# An antibody Fv against a YraN family protein

The surface covered by this antibody Fv spanned a helix, a neighboring strand and the surrounding loops of a YraN family protein from Anaerotignum. All structures and binding effects described here were computed, and none was measured.

Target: MKNLRPQEGDTTTDKGGRGETLAAKQMQKMGYEILERNFHALRGEIDIIAKKENTIVFTEVKYRKNETMGTPAEAVDSRKQQNIIRAAKAYIAQECLMEMGYDFRFDVAEVLTSEEKTYFRYTEDAFRLSE

Starting Fv: VH: QVQLQESGAELVRPGASVKLSCKASGYTYTNSSMNWVKQRPGQGLEWIGNIYTRDGKINYNQKFKDKATLTVDKSSNTAYIQLSSPTSEDSAVYYCTRTIFFFAYWGQGTTLTVSA VL: DIQLTQSPALMSASPGEKVTMTCSASSSVQDIYWYQQKPRSSPKPWIYLAKYLLSGVPARFSGSGSGTSYSLTISSMEAEDAATYYCQQSENGLYTFGGGTKLELK

Modelled complex:
Amino acid sequence: MKNLRPQEGDTTTDKGGRGETLAAKQMQKMGYEILERNFHALRGEIDIIAKKENTIVFTEVKYRKNETMGTPAEAVDSRKQQNIIRAAKAYIAQECLMEMGYDFRFDVAEVLTSEEKTYFRYTEDAFRLSE
Amino acid sequence: QVQLQESGAELVRPGASVKLSCKASGYTYTNSSMNWVKQRPGQGLEWIGNIYTRDGKINYNQKFKDKATLTVDKSSNTAYIQLSSPTSEDSAVYYCTRTIFFFAYWGQGTTLTVSA
Amino acid sequence: DIQLTQSPALMSASPGEKVTMTCSASSSVQDIYWYQQKPRSSPKPWIYLAKYLLSGVPARFSGSGSGTSYSLTISSMEAEDAATYYCQQSENGLYTFGGGTKLELK
């Protein structure tokens, strides 16, 4: 787990954008190649699309203020899951990925802040199509 | 690239349990499911069910839950379907297919004949 | 538990004719996928997300529709297009196929 300090970014929108940037940097340190950020299609949105080895990941970024690593991970609600899945299908079609032998995964990246400290938590395979 | 190699044709007597296999090659897939599809001669396609390689979770078409048993061997990247108490209604081609959202990769099919 | 009904079950077309076949869902679906199958062969992925052609699929093919009503169109029939076409849906990870439309060369 890595400690990150949030920069100022005084609105909820600014903090969300900073959280996504921090998450992307942490994912790069974990060996992910960032392919796209803030992809929007079919009324859905994906915060980060990345690749590591043979896996394309669709990552939802959550910024959680006043929380620590002891806080239980927050599940992505089913409506948000469907929106992310819909956008992922569009991305796969747009980039012609279905025929290239990739594995696909839906992940969650959490940027947690408490007492001027920032923590990063990454959950692989946070949800699936048939759940 | 990605290949799904199914076991060879089978001829079995009614009631003799049978197990068909599907080996995936190309890449190791931990986050996808392997699906089985039945097609009787001159008939359409029926989804039997799937199994997730990562944790062995299974989803069945209710029509087949008392007929088929799906398993996976992660070390050999091989999926299996076992058919219990076969009858002539089970004579068909059985395809394995890998899916994320739809069936992108198909095996060549295994013909099962249940003789009288 | 979504049922897909394909129409017609059987049709013929001469070379050059426009071909349209339909897939109707018993309730609204987000996605329809199409497969082409020739005798003694595995189904081949053909159309993704109702309208996107898979690699190698001729441009004379198109897909359209939404909700409960979808179609596959061939702008100008060619002999190699004679095959059976299946639609498929995957709502909630439960997969169902239509009964198929067999397209023959006249």
């Amino acid at each position: 787990m890595k400690n990150l300090r949030p920069q100022e970014g005084d609105t909820t929108t600014d903090k969300g954008g900073r959280g996504e940037t921090l998450a992307a940097k942490q994912m790069q340190k974990m060996g992910y190649e960032i392919l796209e950020r803030n992809f929007h299609a079919l009324r859905g949105e994906i915060d980060i699309i990345a690749k590591k080895e043979n896996t394309i990941v669709f990552t939802e970024v959550k910024y959680r203020k006043n929380e620590t690593m002891g806080t239980p991970a927050e599940a992505v609600d089913s409506r948000k899951q469907q929106n992310i899945i819909r956008a992922a299908k569009a991305y796969i079609a747009q980039e012609c990925l279905m025929e290239m032998g990739y594995d696909f995964r839906f992940d969650v990246a959490e940027v947690l802040t408490s007492e001027e400290k920032t923590y990063f938590r990454y959950t692989e395979d946070a949800f699936r199509l048939s759940e | 690239q990605v290949q799904l190699q199914e076991s060879g044709a089978e001829l079995v007597r009614p009631g003799a349990s049978v197990k068909l296999s599907c080996k995936a090659s190309g890449y190791t897939y931990t986050n996808s499911s392997m699906n089985w599809v039945k097609q009787r001669p001159g008939q359409g396609l029926e989804w039997i069910g799937n199994i997730y390689t990562r944790d062995g979770k299974i989803n069945y078409n209710q029509k087949f839950k008392d007929k088929a048993t799906l398993t996976v061997d992660k070390s050999s990247n091989t999926a299996y379907i076992q058919l219990s108490s076969p009858t002539s209604e089970d004579s068909a081609v059985y395809y394995c297919t890998r899916t994320i959202f739809f069936f992108a990769y198909w095996g060549q099919g295994t013909t099962l004949t249940v003789s009288a | 538990d979504i049922q897909l009904t394909q129409s017609p079950a059987l049709m013929s077309a001469s070379p050059g004719e426009k071909v349209t076949m339909t897939c109707s869902a018993s309730s609204s679906v987000q996605d329809i996928y199409w497969y082409q199958q020739k005798p003694r062969s595995s189904p081949k992925p053909w159309i993704y997300l109702a309208k996107y052609l898979l690699s190698g699929v001729p441009a004379r093919f198109s897909g359209s529709g939404s909700g409960t009503s979808y179609s596959l169109t061939i702008s100008s029939m060619e002999a190699e297009d004679a095959a059976t076409y299946y639609c498929q849906q995957s709502e909630n990870g439960l997969y169902t196929f239509g009964g198929g439309t067999k397209l023959e060369l006249k």

H: and L: mark the binder's heavy and light chains, and target residues have no prefix. Numbering runs sequentially along each chain.

At the start, H:F101 nestled among I85, K89, I92, M98, F106 and L129. Around this largely hydrophobic patch, salt bridges joined H:R98 to D103, H:R54 to D125, H:D55 to R128 and L:D31 to K89. Each mutant was built on, and compared with, the best design so far: the incumbent.

## 1. The three heavy-chain loops

With H:Y29F, H:D55V and H:Y105T, predicted affinity fell below that of the starting Fv. H:Y29 had hydrogen-bonded to the G101 backbone, H:D55 had paired with R128, and H:Y105 had bonded to the backbone from M98 to G101. None of the replacements held a steady contact, so any of these losses could have contributed.

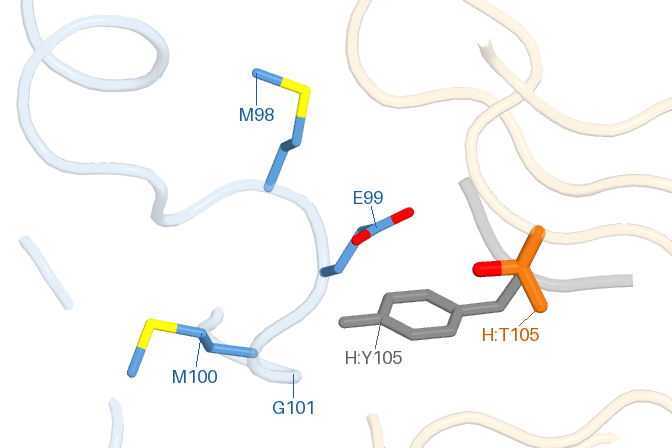
H:Y105T beside M98, E99, M100 and G101, with the old side chain gray, the new one orange and target residues blue. Throughout, dashed lines are the polar contacts of just the one model drawn; the discussion ignores those that don't recur across predictions.

## 2. CDR-H1 and CDR-H3

Predicted affinity for the H:Y27L, H:N31Q and H:A104Y mutant stayed about the same. H:27 remained peripheral, and H:Q31 preserved the backbone bond to D103. H:Y104 added a hydrogen bond to E99, perhaps offset by bonds lost from neighboring H:Y105. The starting Fv remained the incumbent.

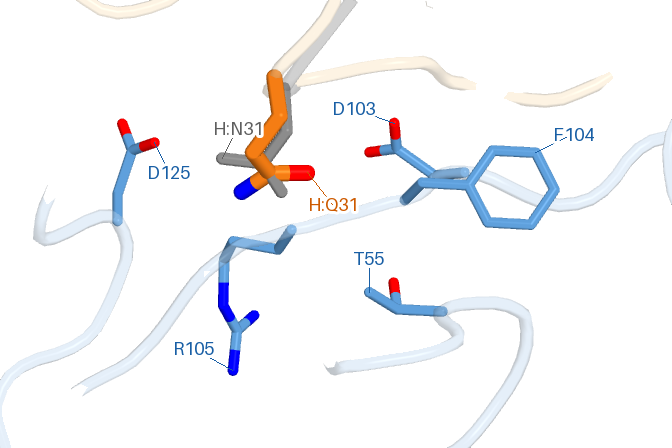
H:N31Q with T55, D103, F104, R105 and D125.

## 3. A framework tyrosine

L:Y48G scarcely altered the modelled association and was not kept. The tyrosine had bonded to the K89 backbone and rested against A93 and M98, whereas glycine only grazed M98. L:L49 picked up contacts with A93 and M98, which may have compensated.

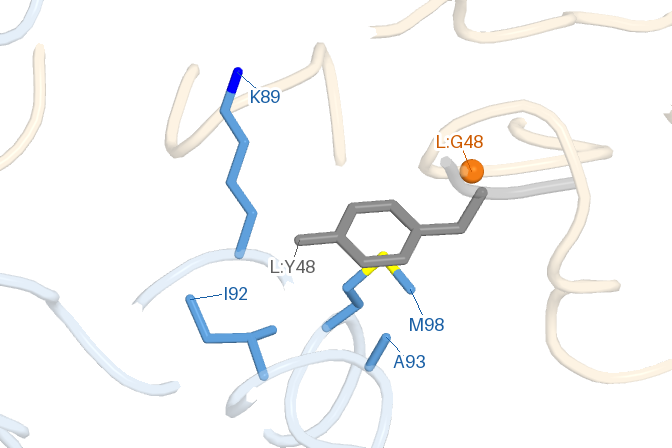
L:Y48G facing K89, I92, A93 and M98.

## 4. A leucine in CDR-L2

L:L54I was predicted to favor binding, and this mutant became the incumbent. Both isomers lay against E99, so the local contact did not explain the gain. Elsewhere, H:I100 reached F106 and H:N31 bonded to T55, while H:R54 lost its bridge to D125.

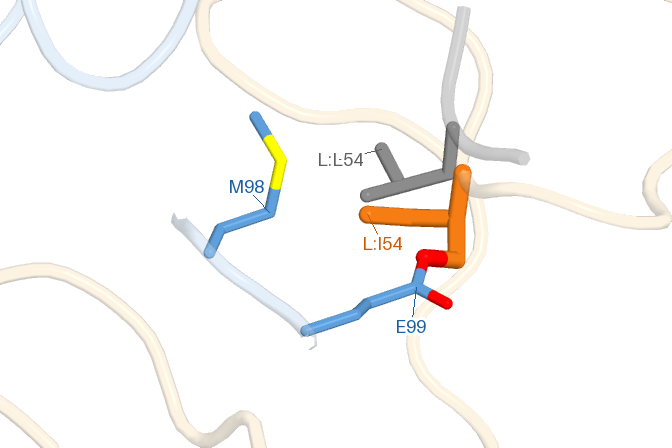
L:L54I next to M98 and E99.

## 5. CDR-H2 and CDR-L3

For H:Y52T with L:N92P, the computed change in binding was a large decrease. Threonine still touched R128, while proline gave up faint contacts with Q82, L129 and S130. Losing the aromatic face or constraining the light-chain loop might have been responsible, but the two were not separated.

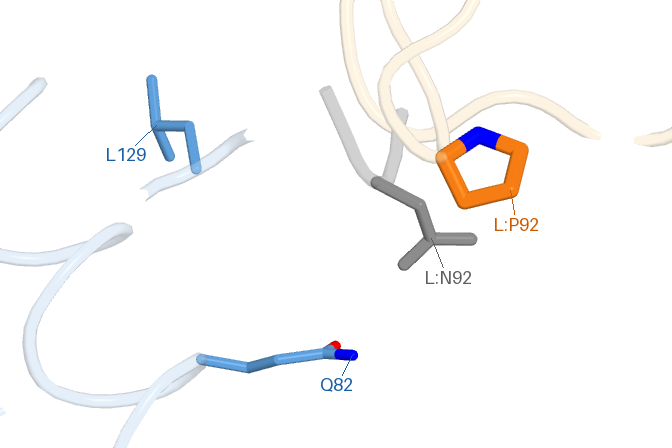
L:N92P near Q82 and L129.

## 6. An isoleucine in CDR-H3

When H:I100V was tried, modelled binding dropped. Isoleucine had spanned F104 and F106, but valine, one carbon smaller, reached only F104. Neighboring H:F101 also lost I85, suggesting that this hydrophobic patch benefited from the fuller side chain.

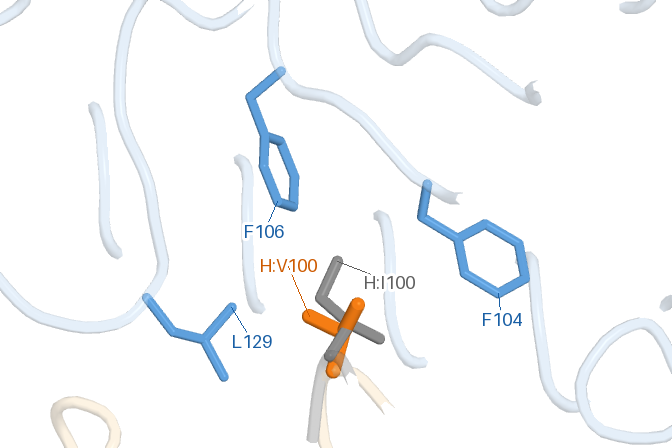
H:I100V with F104, F106 and L129.

## 7. An asparagine in CDR-H1

With H:N31R, predicted affinity fell far below the incumbent's. Asparagine had hydrogen-bonded to T55 and R105 and, through its backbone, to D103. Arginine traded those bonds for a salt bridge to D103 but brought its positive charge close to R105. Repulsion and bulk probably outweighed the new pairing.

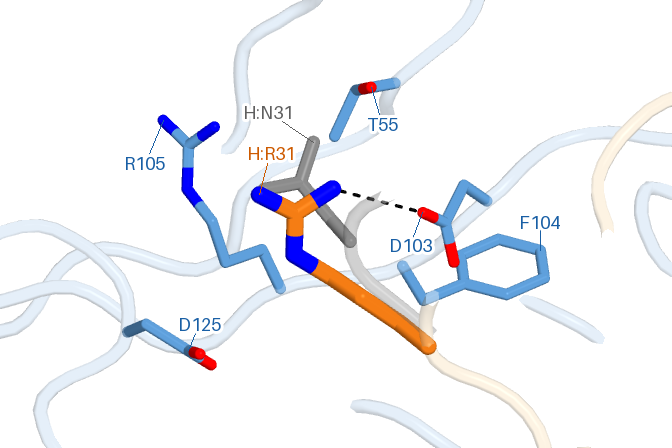
H:N31R among T55, D103, F104, R105 and D125.

## 8. Two heavy-chain contacts

Predicted affinity for H:N31T with H:F101L went down. In CDR-H1, threonine bonded to the F104 backbone in place of asparagine's hydrogen bonds. In CDR-H3, leucine retained K89, I92 and L129 but missed I85. Either the altered bonding or the reduced packing could have mattered.

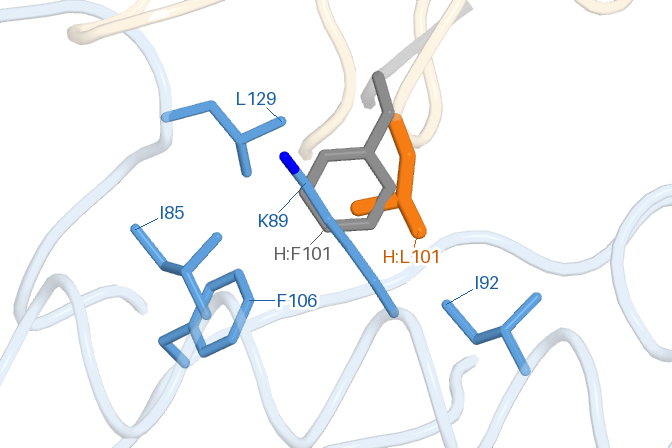
H:F101L among I85, K89, I92, F106 and L129.

## 9. Small polar residues in three loops

Together, H:N31S, H:Y52D and L:N92S greatly weakened the modelled association. The serines, in CDR-H1 and CDR-L3, made no lasting contact, and the Fv shifted on the target. In CDR-H2, aspartate replaced tyrosine's packing against R128 with a salt bridge, which did not rescue the combination.

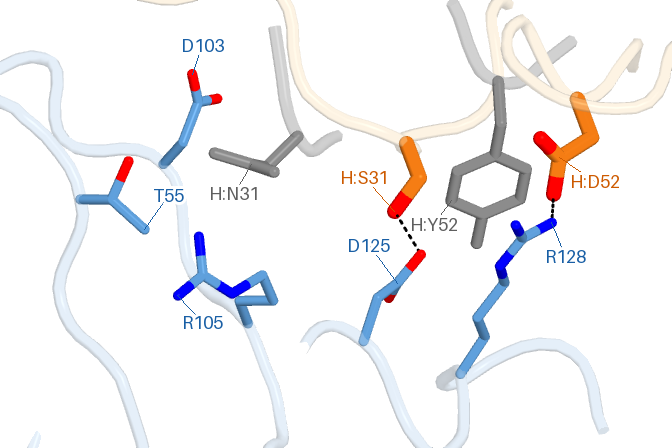
H:N31S and H:Y52D with T55, D103, R105, D125 and R128.

## 10. A larger ring in CDR-H2

H:Y52W was unfavorable for predicted binding. Tryptophan leaned on R128 as tyrosine had, while H:S32 lost its hydrogen bond to D103. The larger ring may have disturbed its neighbors, though the contacts offered no clear explanation.

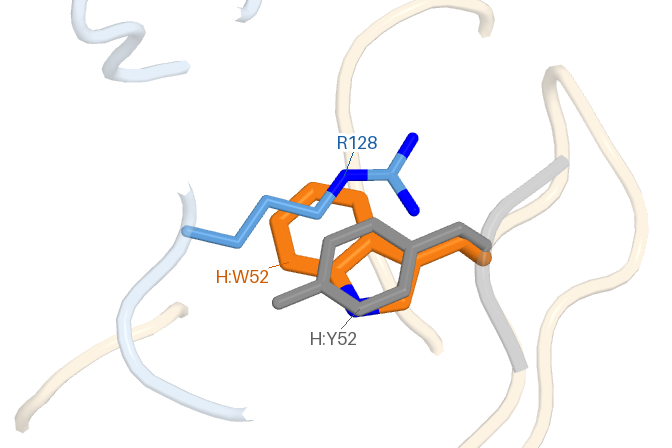
H:Y52W beside R128.

## 11. CDR-H1 and CDR-L1

The computed effect of H:N31A with L:Q30E was an increase in binding, and both edits were carried forward. Alanine surrendered the side-chain hydrogen bonds but kept the backbone bond to D103 and fitted against D103 and R105. Where glutamine had merely brushed R86 and K89, glutamate formed salt bridges with R43 and R86. That charge match plausibly helped, although neither edit was tested alone.

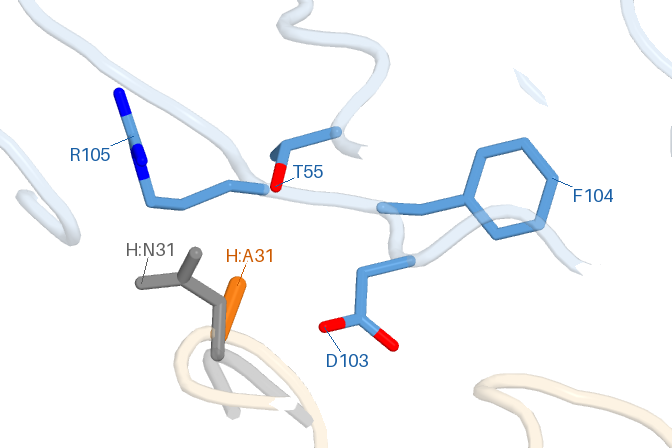
H:N31A with T55, D103, F104 and R105.

## 12. The three light-chain loops

When L:E30Q, L:A50T and L:S90D were tried, modelled binding held roughly steady, and the incumbent stayed. L:Q30 lost both arginine bridges, while L:50 remained out of contact. L:D90, replacing a serine that had only skimmed L129, paired with K89. One electrostatic gain may have balanced the losses.

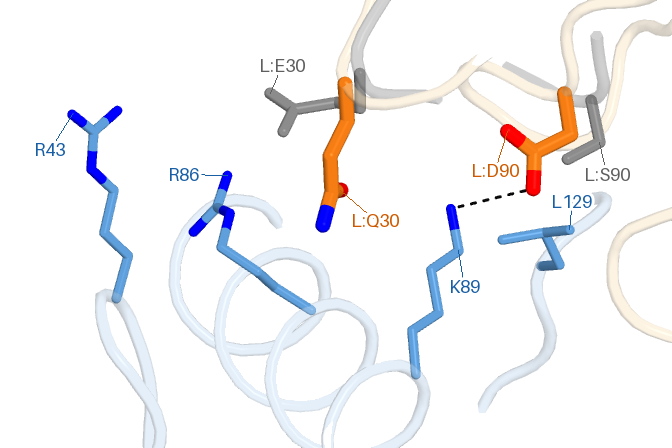
L:E30Q and L:S90D with R43, R86, K89 and L129.

## 13. Across the heavy-chain CDRs

With H:A31S, H:Y52D and H:A104F, predicted affinity fell steeply. The Fv moved, and all three positions lost their partners: D103 and R105 for H:31, R128 for H:52, and M98 for H:104. Both mutants combining H:S31 with H:D52 had thus changed pose, though neither residue could be blamed individually.

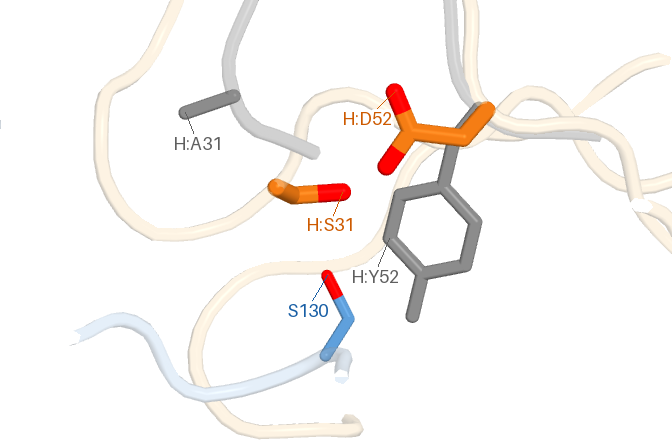
H:A31S and H:Y52D with S130, the old binder laid onto the new pose.

## 14. A tyrosine and two aspartates

H:A104Y, L:E30D and L:S90D strengthened the predicted association, giving a new incumbent. In CDR-H3, tyrosine exchanged alanine's M98 contact for packing and a hydrogen bond with E99. In CDR-L1, aspartate kept the R86 bridge and bonded to R43 through its backbone. In CDR-L3, L:D90 paired with K89, which also gained a bond from L:Y33.

H:A104Y and L:S90D had each appeared in a neutral mutant. One reading was that engaging K89 paid off when L:30 stayed acidic, but no comparison isolated this.

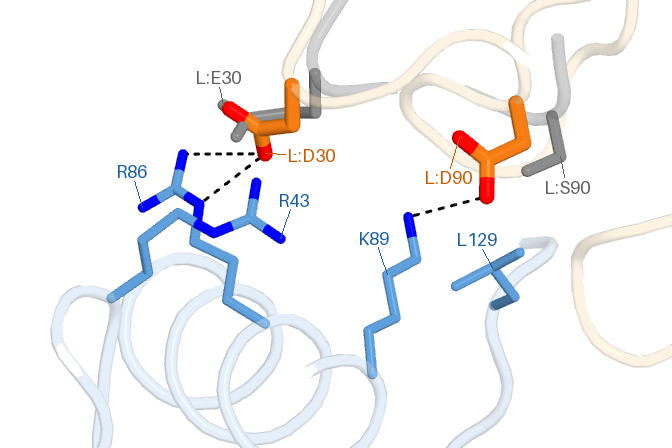
L:E30D and L:S90D with R43, R86, K89 and L129.

## 15. A histidine and a charge reversal

H:N50H with H:R98E was predicted to be strongly unfavorable. In CDR-H2, histidine lost asparagine's hydrogen bond to S130. In CDR-H3, glutamate removed the salt bridge to D103 and found no other partner. An acid probably suited that acidic neighbor poorly, although both edits could have contributed.

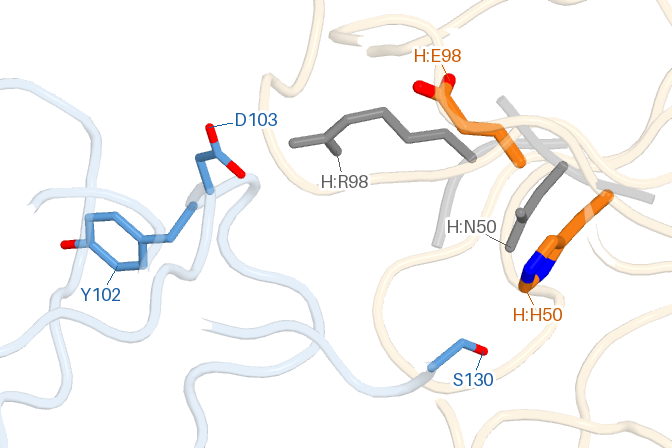
H:N50H and H:R98E with Y102, D103 and S130.

## 16. Hydroxyl groups removed and added

For H:Y52F, H:I100T and L:Y95T, the computed result was a large loss of binding. In CDR-H2, phenylalanine preserved the packing but lacked the hydroxyl to bond with the S130 backbone. In CDR-H3, threonine lost F106, as valine had. In CDR-L3, slight contacts with L129 and S130 vanished. These costs may have accumulated.

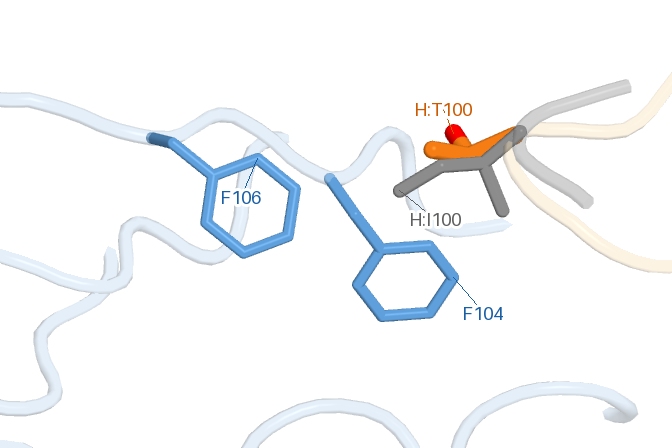
H:I100T beside F104 and F106.

## 17. CDR-H2 and CDR-L1

When H:D55S, L:D31Y and L:Y33L were tried, modelled binding dropped sharply. H:S55 lost the R128 bridge, and L:L33 lost the bond to K89. L:Y31 touched L42 and hydrogen-bonded to K89, but gave up aspartate's bridges to R43 and K89. The pose shifted too, suggesting that these polar contacts had helped orient the Fv.

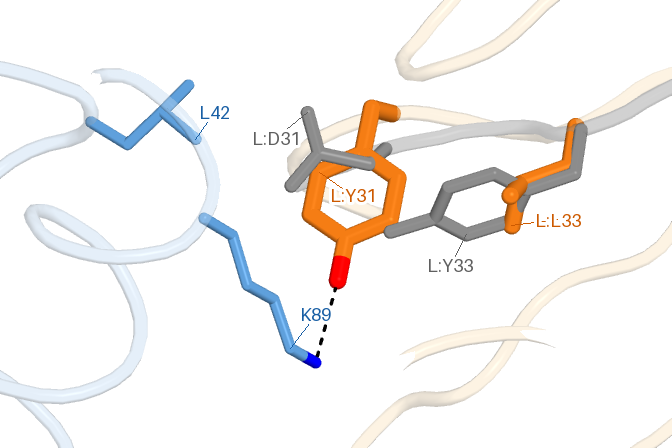
L:D31Y and L:Y33L with L42 and K89, the old binder laid onto the new pose.

## What the predictions favored

The best design was mutant 14, with far stronger predicted binding than the start. Its net edits were H:N31A, H:A104Y, L:Q30D, L:L54I and L:S90D.

Final Fv: VH: QVQLQESGAELVRPGASVKLSCKASGYTYTASSMNWVKQRPGQGLEWIGNIYTRDGKINYNQKFKDKATLTVDKSSNTAYIQLSSPTSEDSAVYYCTRTIFFFYYWGQGTTLTVSA VL: DIQLTQSPALMSASPGEKVTMTCSASSSVDDIYWYQQKPRSSPKPWIYLAKYLISGVPARFSGSGSGTSYSLTISSMEAEDAATYYCQQDENGLYTFGGGTKLELK

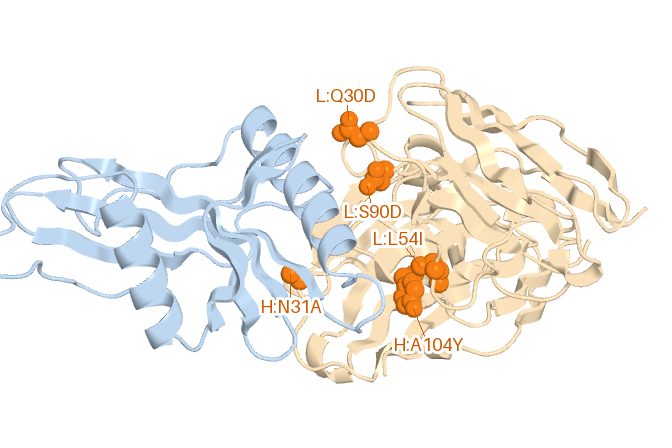
The whole final complex, with the target pale blue, the binder pale orange and side chains that differ from the start as orange spheres.

The predictions favored a well-filled hydrophobic center, with isoleucine at H:100 reaching F104 and F106 and phenylalanine at H:101 against I92, M98 and L129. Around it they favored complementary charges: acids at L:30, L:31 and L:90 facing R43, R86 and K89, aspartate at H:55 for R128, and arginine at H:98 for D103. Tyrosine suited H:52, where every mutant with a replacement fared worse. Alanine sufficed at H:31, while tyrosine at H:104 and isoleucine at L:54 met E99.

Single edits argued against arginine at H:31, tryptophan at H:52 and shortening H:100. Combined edits argued, with less certainty about each position, against reversing the charge at H:98 or removing the acids that faced the target's basic residues.